# Antibody changes against a MoaD/ThiS family protein

The target is a MoaD/ThiS family protein from Desulfuromonadales, possibly a single domain of it.

Target sequence: MRVNVRCFGTLEKFQKGTKPWEMPLGATVNEITQIMGVKPDEVKIAFVNHREVPLNTLLHEGDEVGLSPKTGGM

Starting antibody Fv, with heavy (H:) and light (L:) chains each numbered sequentially: VH: QVQLVESGGGLVKPGGSLRLSCAASGFTFSISIMNWVRQAPGKGLEWVGRIYAKVLDYTTDHAAPVKGRFAISRDDSENTLYLQMNSLKTEDTAVYYCTTWAYDPNSPPGTAFSVWGQGTMVTVSS VL: DIQMTQSPSSLSASVGDRVTITCRAGQSVSSYLNWYQQKPGKAPKLLIYAASKLQSGVPSRFSGSGSGTDFTLTISSLQREDFATYYCQQDSDLWSFGGGTKVEIK

The predicted pose of the binder on its target:
């Protein structure tokens, strides 16, 4: 499945291009952090389709994923 | 259980080549960033390089002393990491470790920990 | 390449002593600083990640502090099993390790 990933704030250094990511079926936001090399504790807030979600949230085709180091902001 | 096992070390002459392998089990290898770290006898730890997952096009980074001489690759179907070492020098003599940050599938989401192999010895000597 | 300067290079201490090891980065690494313990003939073991977070299964006598360029590993009450070499490692930009601190028990 394909998802779009955006990193905000201090996590921007982990951003690797702008093309959609090919993720295995059953992947969660946690797998994105592993692929990037972002430690789980560095992500304070994750978004899927503009909604704040836990890191164990399942991903689906076309999802827009955002990772931020800050609660309530970028 | 999560495990990394290095192999392929041995004695090689300066200018020679050697290929190391690192077999992975117990975690999702295909999404993990894999690292090589070496330690010369009686010396400290030195990072050698890393390789990213397929979704990031298997991008690699290398430490300056090995750039152009060492190549990192992986085979996700075999859960195996490789280090190809060419133009070896006596200062490449070290124990070589593979290591990664692994996500424990049996732990709460967001839990990760450092995994190291036991190392394999490479001796570059006349 | 971010240079990591670790001090002291070695120390001797008694069981029960408070031990402090320092690590200085040549430029800011924010909180992307890890501490490892290594015993002879063994692979390194992670103690502290993100400057101050204790890895699961590591005794609470180990603690880390600092951010930016100056970092400290503290062992509050040294035990016999704590004689080892300790390394700091930054993962802010690539990886690099400090030179190590050998802790010897008197």
């Amino acid at each position: 499945m394909r998802v779009n990933v955006r990193c905000f704030g201090t996590l921007e250094k982990f951003q690797k291009g702008t093309k959609p990511w090919e993720m295995p079926l059953g992947a969660t936001v946690n797998e994105i952090t592993q692929i990037m090399g972002v430690k789980p504790d560095e992500v304070k807030i994750a978004f899927v389709n503009h909604r704040e979600v836990p890191l164990n949230t399942l991903l689906h085709e076309g999802d827009e994923v955002g990772l931020s180091p800050k609660t309530g902001g970028m | 259980q999560v495990q990394l096992v290095e192999s392929g070390g041995g004695l090689v002459k300066p200018g020679g080549s050697l290929r190391l392998s690192c077999a992975a089990s117990g975690f999702t290898f295909s999404i993990s960033i894999m690292n090589w770290v070496r330690q010369a006898p009686g010396k400290g730890l030195e990072w050698v390089g890393r390789i990213y997952a397929k979704v990031l096009d298997y991008t690699t980074d290398h430490a300056a002393p090995v750039k152009g001489r060492f190549a990192i690759s992986r085979d996700d179907s075999e859960n195996t990491l490789y280090l190809q070492m060419n133009s070896l020098k006596t200062e490449d003599t070290a124990v070589y470790y593979c290591t990664t940050w692994a996500y424990d599938p049996n732990s709460p989401p967001g839990t990760a920990f450092s995994v190291w192999g036991q190392g394999t010895m490479v001796t570059v000597s006349s | 390449d971010i240079q990591m300067t670790q001090s002291p290079s070695s120390l001797s201490a008694s069981v029960g002593d408070r031990v402090t090891i320092t690590c200085r980065a040549g430029q800011s690494v924010s909180s992307y600083l890890n501490w490892y313990q290594q015993k002879p003939g063994k692979a390194p073991k992670l103690l502290i990640y993100a400057a101050s977070k204790l890895q699961s299964g590591v005794p609470s006598r180990f603690s880390g502090s600092g951010s930016g360029t100056d970092f400290t590993l503290t062992i509050s009450s040294l035990q016999r099993e704590d004689f080892a070499t300790y390394y700091c490692q930054q993962d802010s930009d690539l990886w690099s390790f400090g030179g190590g601190t050998k802790v010897e028990i008197k």

All structures and outcomes here are predictions, with no measured affinities behind them.

## H:I31Q and H:Y52H

Problem: How does the starting design respond to H:I31Q in CDR-H1 and H:Y52H in CDR-H2?

Solution: The pair is expected to hurt badly. H:Ile31 packs against target Glu31, Gln34 and Ile35, and H:Tyr52 against target Lys16, whereas the candidate has no reliable pose. Both replacements offer less nonpolar surface, a possible cause. The starting design remains the running best.

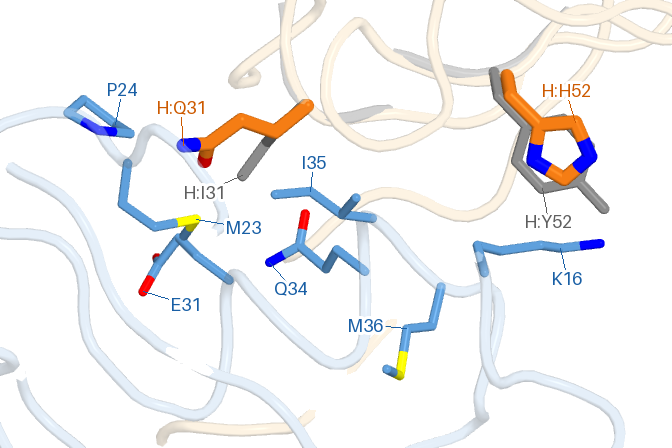
H:I31Q and H:Y52H overlaid on the earlier pose near target Lys16 and Ile35, with old side chains gray, new ones orange and target residues blue. In every panel, a dashed line is a polar contact in that particular model; the text follows the consensus of the predictions, so the two can differ.

## H:I31L, H:L56A, L:Y32V and L:S92K

Problem: What happens with H:I31L, H:L56A, L:Y32V and L:S92K together?

Solution: The set is computed to be highly unfavorable, and its pose is uncertain. In the running best, H:Leu56 lies against target Lys16, Trp21 and Ile35. L:Tyr32, in CDR-L1, meets target Lys13 and Phe14 and hydrogen-bonds to Glu42, while L:Ser92 only grazes Lys13. Alanine and valine would cover less surface, but no single change can be blamed.

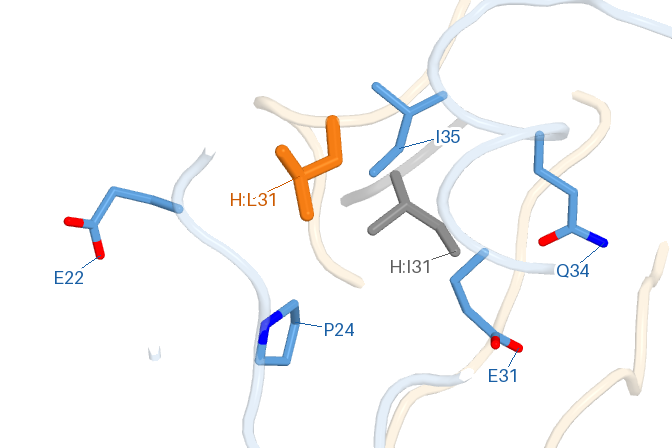
H:I31L beside target Pro24, Glu31, Gln34 and Ile35.

## H:L56W and L:D91S

Problem: What comes of H:L56W in CDR-H2 with L:D91S in CDR-L3?

Solution: These changes are expected to reduce affinity sharply, and no dependable pose emerges. Tryptophan may crowd the space leucine fills beside target Trp21 and Ile35. Neutral serine cannot reproduce the salt bridge from L:Asp91 to target Lys39. Either could be responsible.

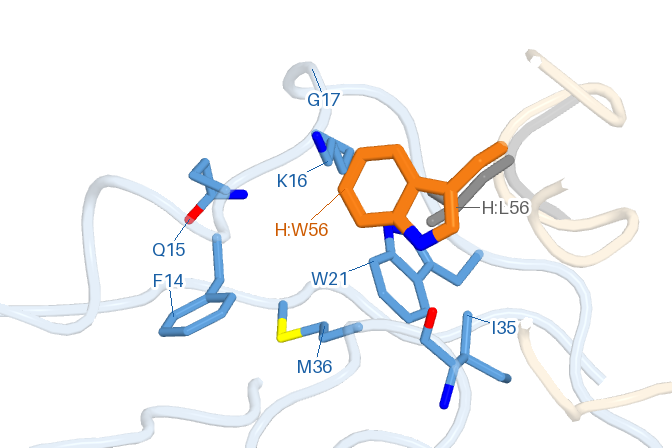
H:L56W overlaid on the earlier pose near target Lys16, Trp21 and Ile35.

## H:V55A and H:Y103D

Problem: How does H:V55A in CDR-H2 fare alongside H:Y103D in CDR-H3?

Solution: A large loss of affinity is predicted. H:Val55 rests on target Trp21, Glu22 and Ile35, and H:Tyr103 on target Asn30 and Gln34. The candidate cannot be placed with confidence, perhaps because the smaller side chains give up packing in both loops.

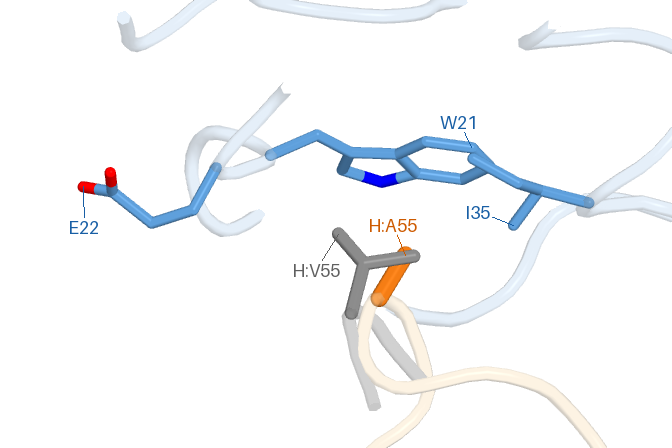
H:V55A overlaid on the earlier pose near target Trp21, Glu22 and Ile35.

## H:I33S and H:L56G

Problem: What is the effect of H:I33S in CDR-H1 combined with H:L56G?

Solution: The combination is expected to hurt greatly, leaving the pose unresolved. Both original side chains press on target Ile35. Serine and glycine would remove much of that hydrophobic cover, and glycine may also loosen CDR-H2.

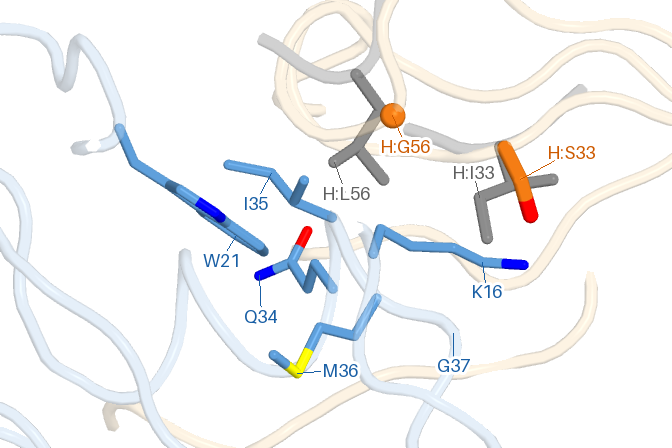
H:L56G and H:I33S overlaid on the earlier pose near target Trp21 and Ile35.

## L:K53R

Problem: Does L:K53R in CDR-L2 make a difference?

Solution: The change is computed to be roughly neutral. Arginine keeps lysine's salt bridge to target Asp41, though not its packing there, and H:Val55 loses touch with target Glu22. Either positive side chain appears to suit this acidic partner. The running best keeps lysine.

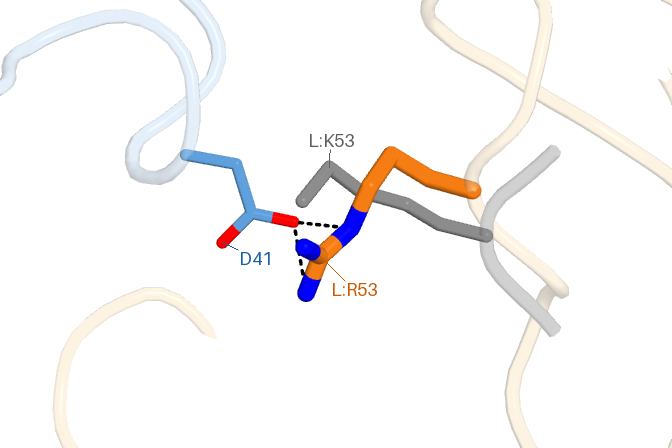
L:K53R beside target Asp41.

## H:L56S and H:D57F

Problem: What follows from the adjacent CDR-H2 changes H:L56S and H:D57F?

Solution: They are computed to be strongly unfavorable, with no trustworthy pose. Serine is small and polar for a site against target Trp21 and Ile35, and phenylalanine cannot form the salt bridge that H:Asp57 makes with target Lys19. Their separate costs are unknown.

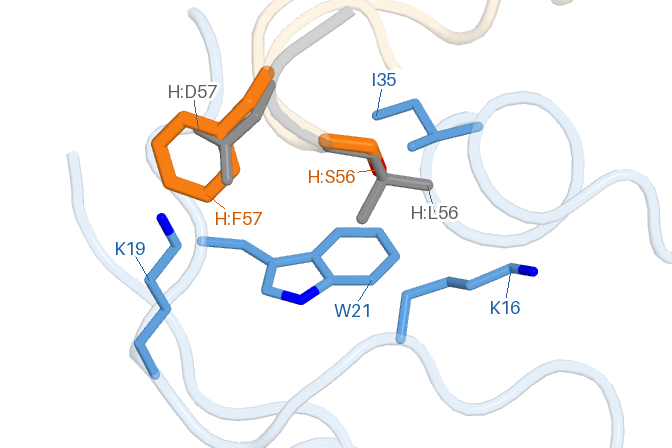
H:L56S and H:D57F overlaid on the earlier pose near target Lys16, Lys19, Trp21 and Ile35.

## H:I31Y, H:I33N, H:Y103T and L:S92Q

Problem: How does a candidate carrying H:I31Y, H:I33N, H:Y103T and L:S92Q compare?

Solution: Affinity is expected to fall steeply, and the binding arrangement is unclear. The isoleucines against target Ile35 give way to a bulky ring and a polar amide, while threonine lacks tyrosine's reach toward target Asn30 and Gln34. L:Ser92 has little contact to lose, but the effects cannot be separated.

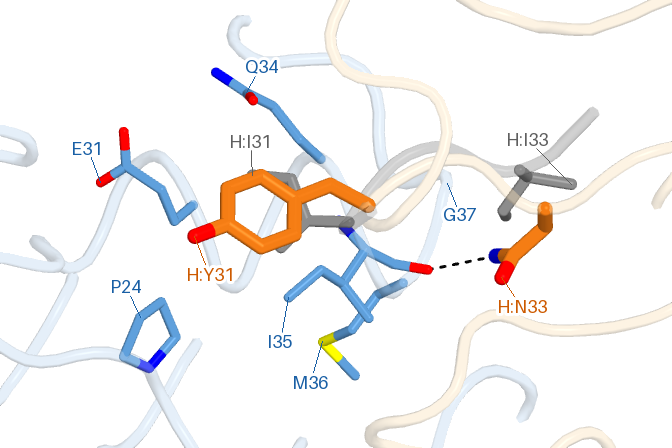
H:I31Y and H:I33N near target Glu31, Gln34 and Ile35.

## H:Y103D

Problem: What does H:Y103D do alone?

Solution: It is expected to hurt severely, again without a reliable pose. A short, charged side chain replaces the ring lying on target Asn30 and Gln34, and nearby target Glu31 may repel it. This change could account for the earlier result with H:V55A, so that alanine's effect stays unknown.

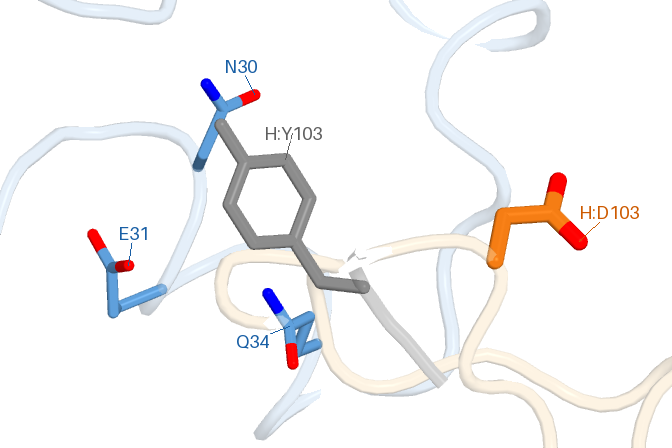
H:Y103D overlaid on the earlier pose near target Asn30, Glu31 and Gln34.

## H:I33D

Problem: What about H:I33D by itself?

Solution: This change is computed to be very unfavorable, and the candidate finds no convincing pose. Isoleucine offers target Ile35 a hydrophobic partner. Aspartate would probably lose that packing and pay to shed water beside a nonpolar side chain.

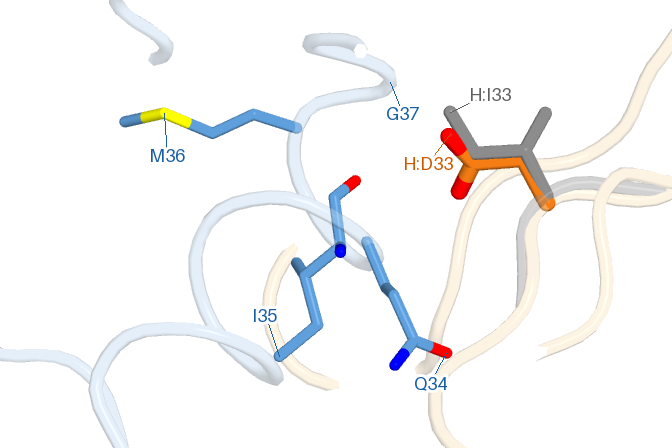
H:I33D overlaid on the earlier pose near target Gln34, Ile35 and Met36.

## H:I33T, H:Y103D, L:Y32L and L:D91F

Problem: What results from H:I33T, H:Y103D, L:Y32L and L:D91F?

Solution: The group is expected to reduce affinity greatly, and its pose is indeterminate. Threonine is a more polar neighbor for target Ile35, leucine cannot hydrogen-bond to target Glu42 as tyrosine does, and phenylalanine has no charge for target Lys39. Since H:Y103D is damaging alone, little can be concluded about the others.

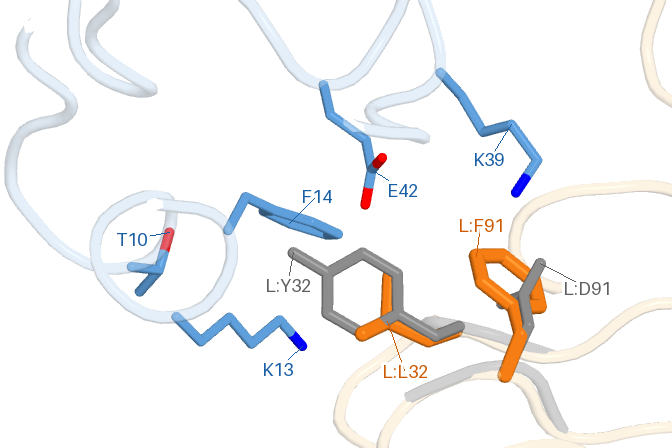
L:Y32L and L:D91F overlaid on the earlier pose near target Phe14, Lys39 and Glu42.

## H:V55K

Problem: How does the single change H:V55K fare?

Solution: It is expected to hurt a great deal, with no pose that can be trusted. Valine fits compactly against target Trp21 and Ile35. A long, charged lysine probably suits that surface poorly, even with target Glu22 nearby.

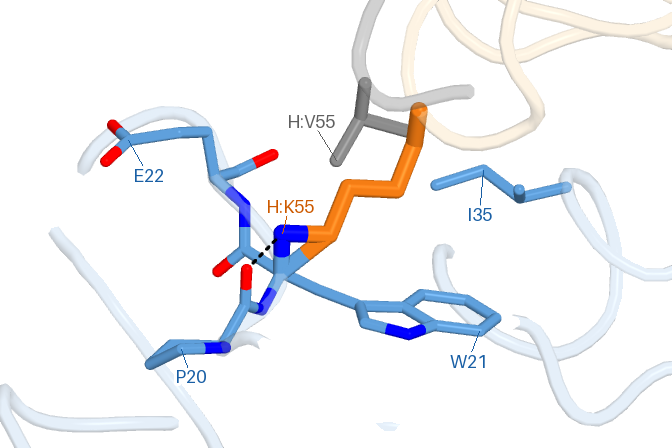
H:V55K beside target Trp21, Glu22 and Ile35.

## H:Y52N

Problem: What is the effect of H:Y52N in CDR-H2?

Solution: A steep drop in affinity is predicted, and the pose becomes uncertain. Tyrosine gives target Lys16 a broad face to lie against. Asparagine is smaller and lacks the ring, so it may lose that packing or support the loop less well.

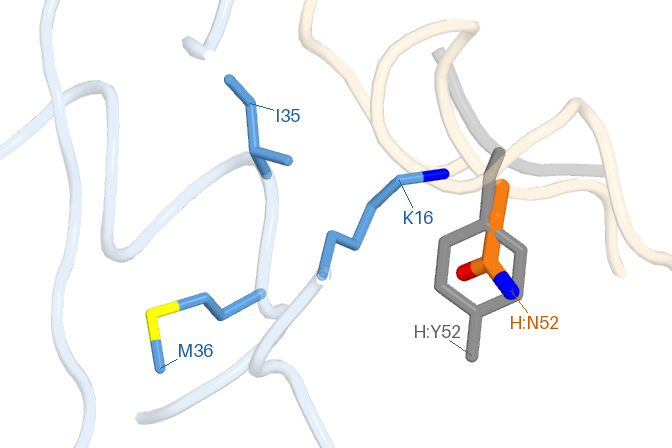
H:Y52N overlaid on the earlier pose near target Lys16, Ile35 and Met36.

## H:P109G

Problem: What does H:P109G do in CDR-H3?

Solution: It is expected to help. Proline packs on target Asn56, whereas glycine only brushes target Pro40 and Leu55. H:Val55 also leaves target Glu22, and H:Ala112 leaves Pro40. These contacts do not explain the gain, though a more flexible loop may settle more comfortably. H:P109G is carried into the new running best.

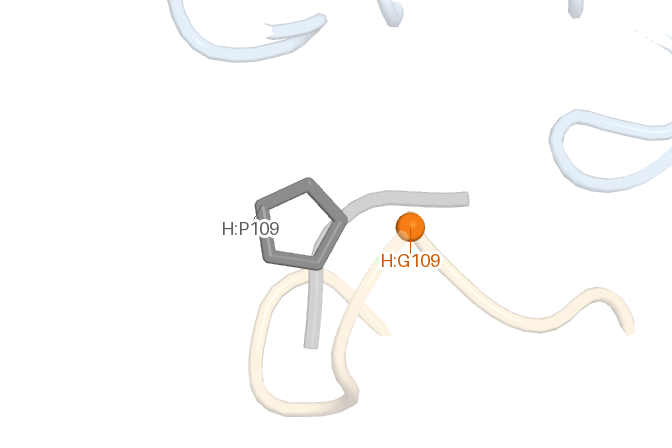
H:P109G with the old binder overlaid on the new pose, where no target residue is close enough to be drawn.

## H:V55P and H:W101L

Problem: With H:Gly109 in place, what comes of H:V55P in CDR-H2 and H:W101L in CDR-H3?

Solution: The pair is expected to enhance affinity. Proline, compact and nonpolar like valine, stays on target Trp21 and Ile35 but gives up Met23. H:Trp101 packs on target Lys39, whereas leucine makes no lasting contact.

The pose shifts: H:Ile31 reaches target Pro24, H:Asp104 hydrogen-bonds to Asn30, and L:Tyr32 trades Lys13 for Lys39. H:Tyr52 leaves target Lys16, and H:Tyr103 leaves Gln34. The benefit may lie in this repositioning, and neither change can take sole credit. Both enter the running best.

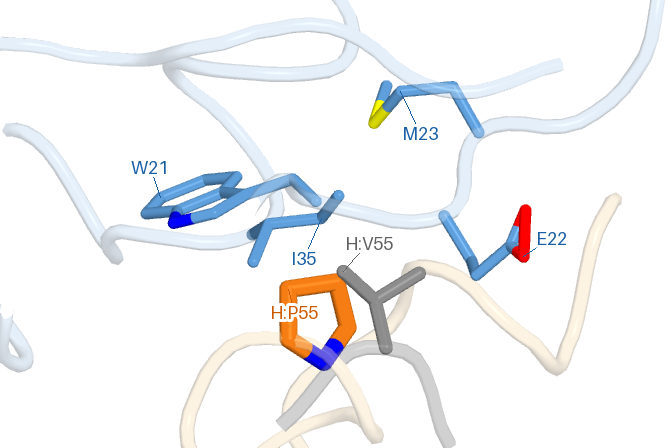
H:V55P beside target Trp21, Met23 and Ile35.

## H:Y103I and H:P105K

Problem: How does this running best respond to H:Y103I and H:P105K in CDR-H3?

Solution: Together they are computed to be unfavorable. H:Tyr103 now lies on target Lys39 and Pro40, whereas isoleucine contacts Asn30 and Pro40. H:Pro105 packs on target Asn30 and Leu55, whereas lysine makes backbone hydrogen bonds with Thr28 and Asn30 and rests against Glu31.

H:Ser32, H:Asn106 and H:Ser107 gain hydrogen bonds too, but H:Asp104 loses its bond to target Asn30, and L:Tyr32 and L:Ala50 come off Pro40. Added hydrogen bonds apparently fail to offset the losses, which include the aromatic ring. Neither change is kept.

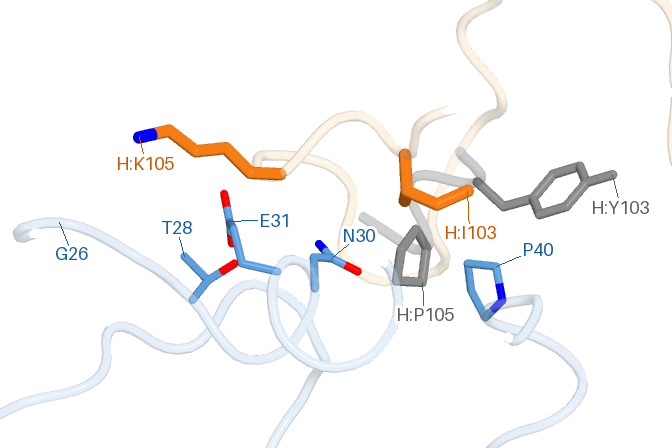
H:P105K and H:Y103I near target Thr28, Asn30, Glu31 and Pro40, with the old binder overlaid on the new pose.

## H:L101W, H:P105K, L:S92H and L:W95Y

Problem: What happens with H:L101W and H:P105K in CDR-H3, plus L:S92H and L:W95Y in CDR-L3?

Solution: The set is expected to help. H:Lys105 hydrogen-bonds to the backbone of target Gly26, replacing proline's packing on Asn30 and Leu55. The restored H:Trp101 only skims target Gln34. L:His92 loses serine's faint contact with target Lys39, and neither residue at L:95 steadily touches the target.

The pose moves again. H:Leu56 gains target Phe14, H:Tyr103 exchanges Lys39 and Pro40 for Glu31 and Gln34, and H:Asp57 loses its salt bridge to Lys19. The new packing may explain the gain, but no change is isolated. All four join the running best.

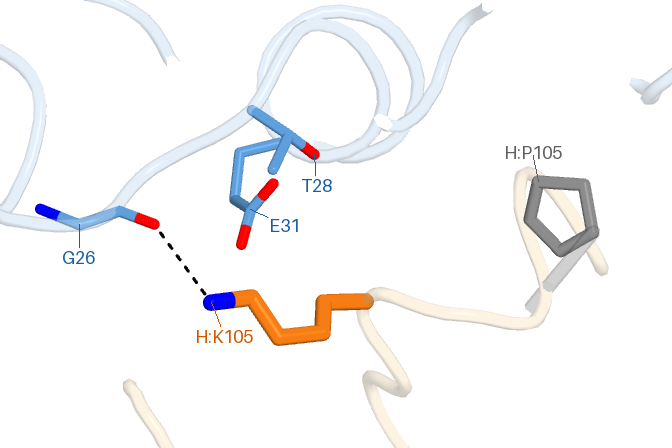
H:P105K near target Gly26, Thr28 and Glu31, with the old binder overlaid on the new pose.

## The resulting design

This last candidate is the best overall, with a confidently modelled interface and much better predicted binding than the start. It retains H:V55P, H:P105K, H:P109G, L:S92H and L:W95Y.

Final sequence: VH: QVQLVESGGGLVKPGGSLRLSCAASGFTFSISIMNWVRQAPGKGLEWVGRIYAKPLDYTTDHAAPVKGRFAISRDDSENTLYLQMNSLKTEDTAVYYCTTWAYDKNSPGGTAFSVWGQGTMVTVSS VL: DIQMTQSPSSLSASVGDRVTITCRAGQSVSSYLNWYQQKPGKAPKLLIYAASKLQSGVPSRFSGSGSGTDFTLTISSLQREDFATYYCQQDHDLYSFGGGTKVEIK

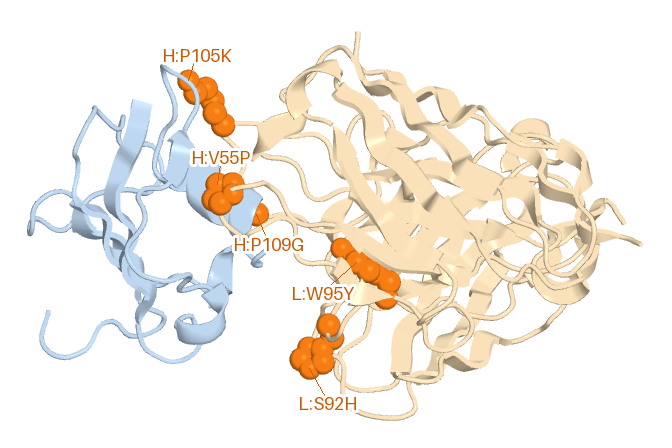
The whole final complex, with the target pale blue, the binder pale orange and side chains that differ from the start as orange spheres.

## What this target wants

The predictions favor nonpolar cover over target Ile35, on a helix, and Trp21, on a strand. H:Ile31, H:Ala53, H:Pro55 and H:Leu56 supply it, with valine or proline both fitting at H:55. Every candidate replacing H:Ile31 or H:Leu56 fares much worse, although always with other changes present.

They also favor tyrosine at H:103, against target Glu31 and Gln34, and flexible glycine at H:109. Lysine at H:105 can hydrogen-bond to the target backbone, but its value depends on the accompanying changes or remains masked by them. Around target Lys39, the favored design combines packing from H:Thr111, L:Tyr32 and L:Asp91 with hydrogen bonds from L:Tyr32 to target Asp41 and a backbone hydrogen bond between L:Asp91 and Lys39.

The clearest changes to avoid, each predicted to be very damaging alone in the starting design, are aspartate at H:33 or H:103, lysine at H:55 and asparagine at H:52. Overall, the predictions favor preserving hydrophobic and aromatic packing over simply adding polar contacts.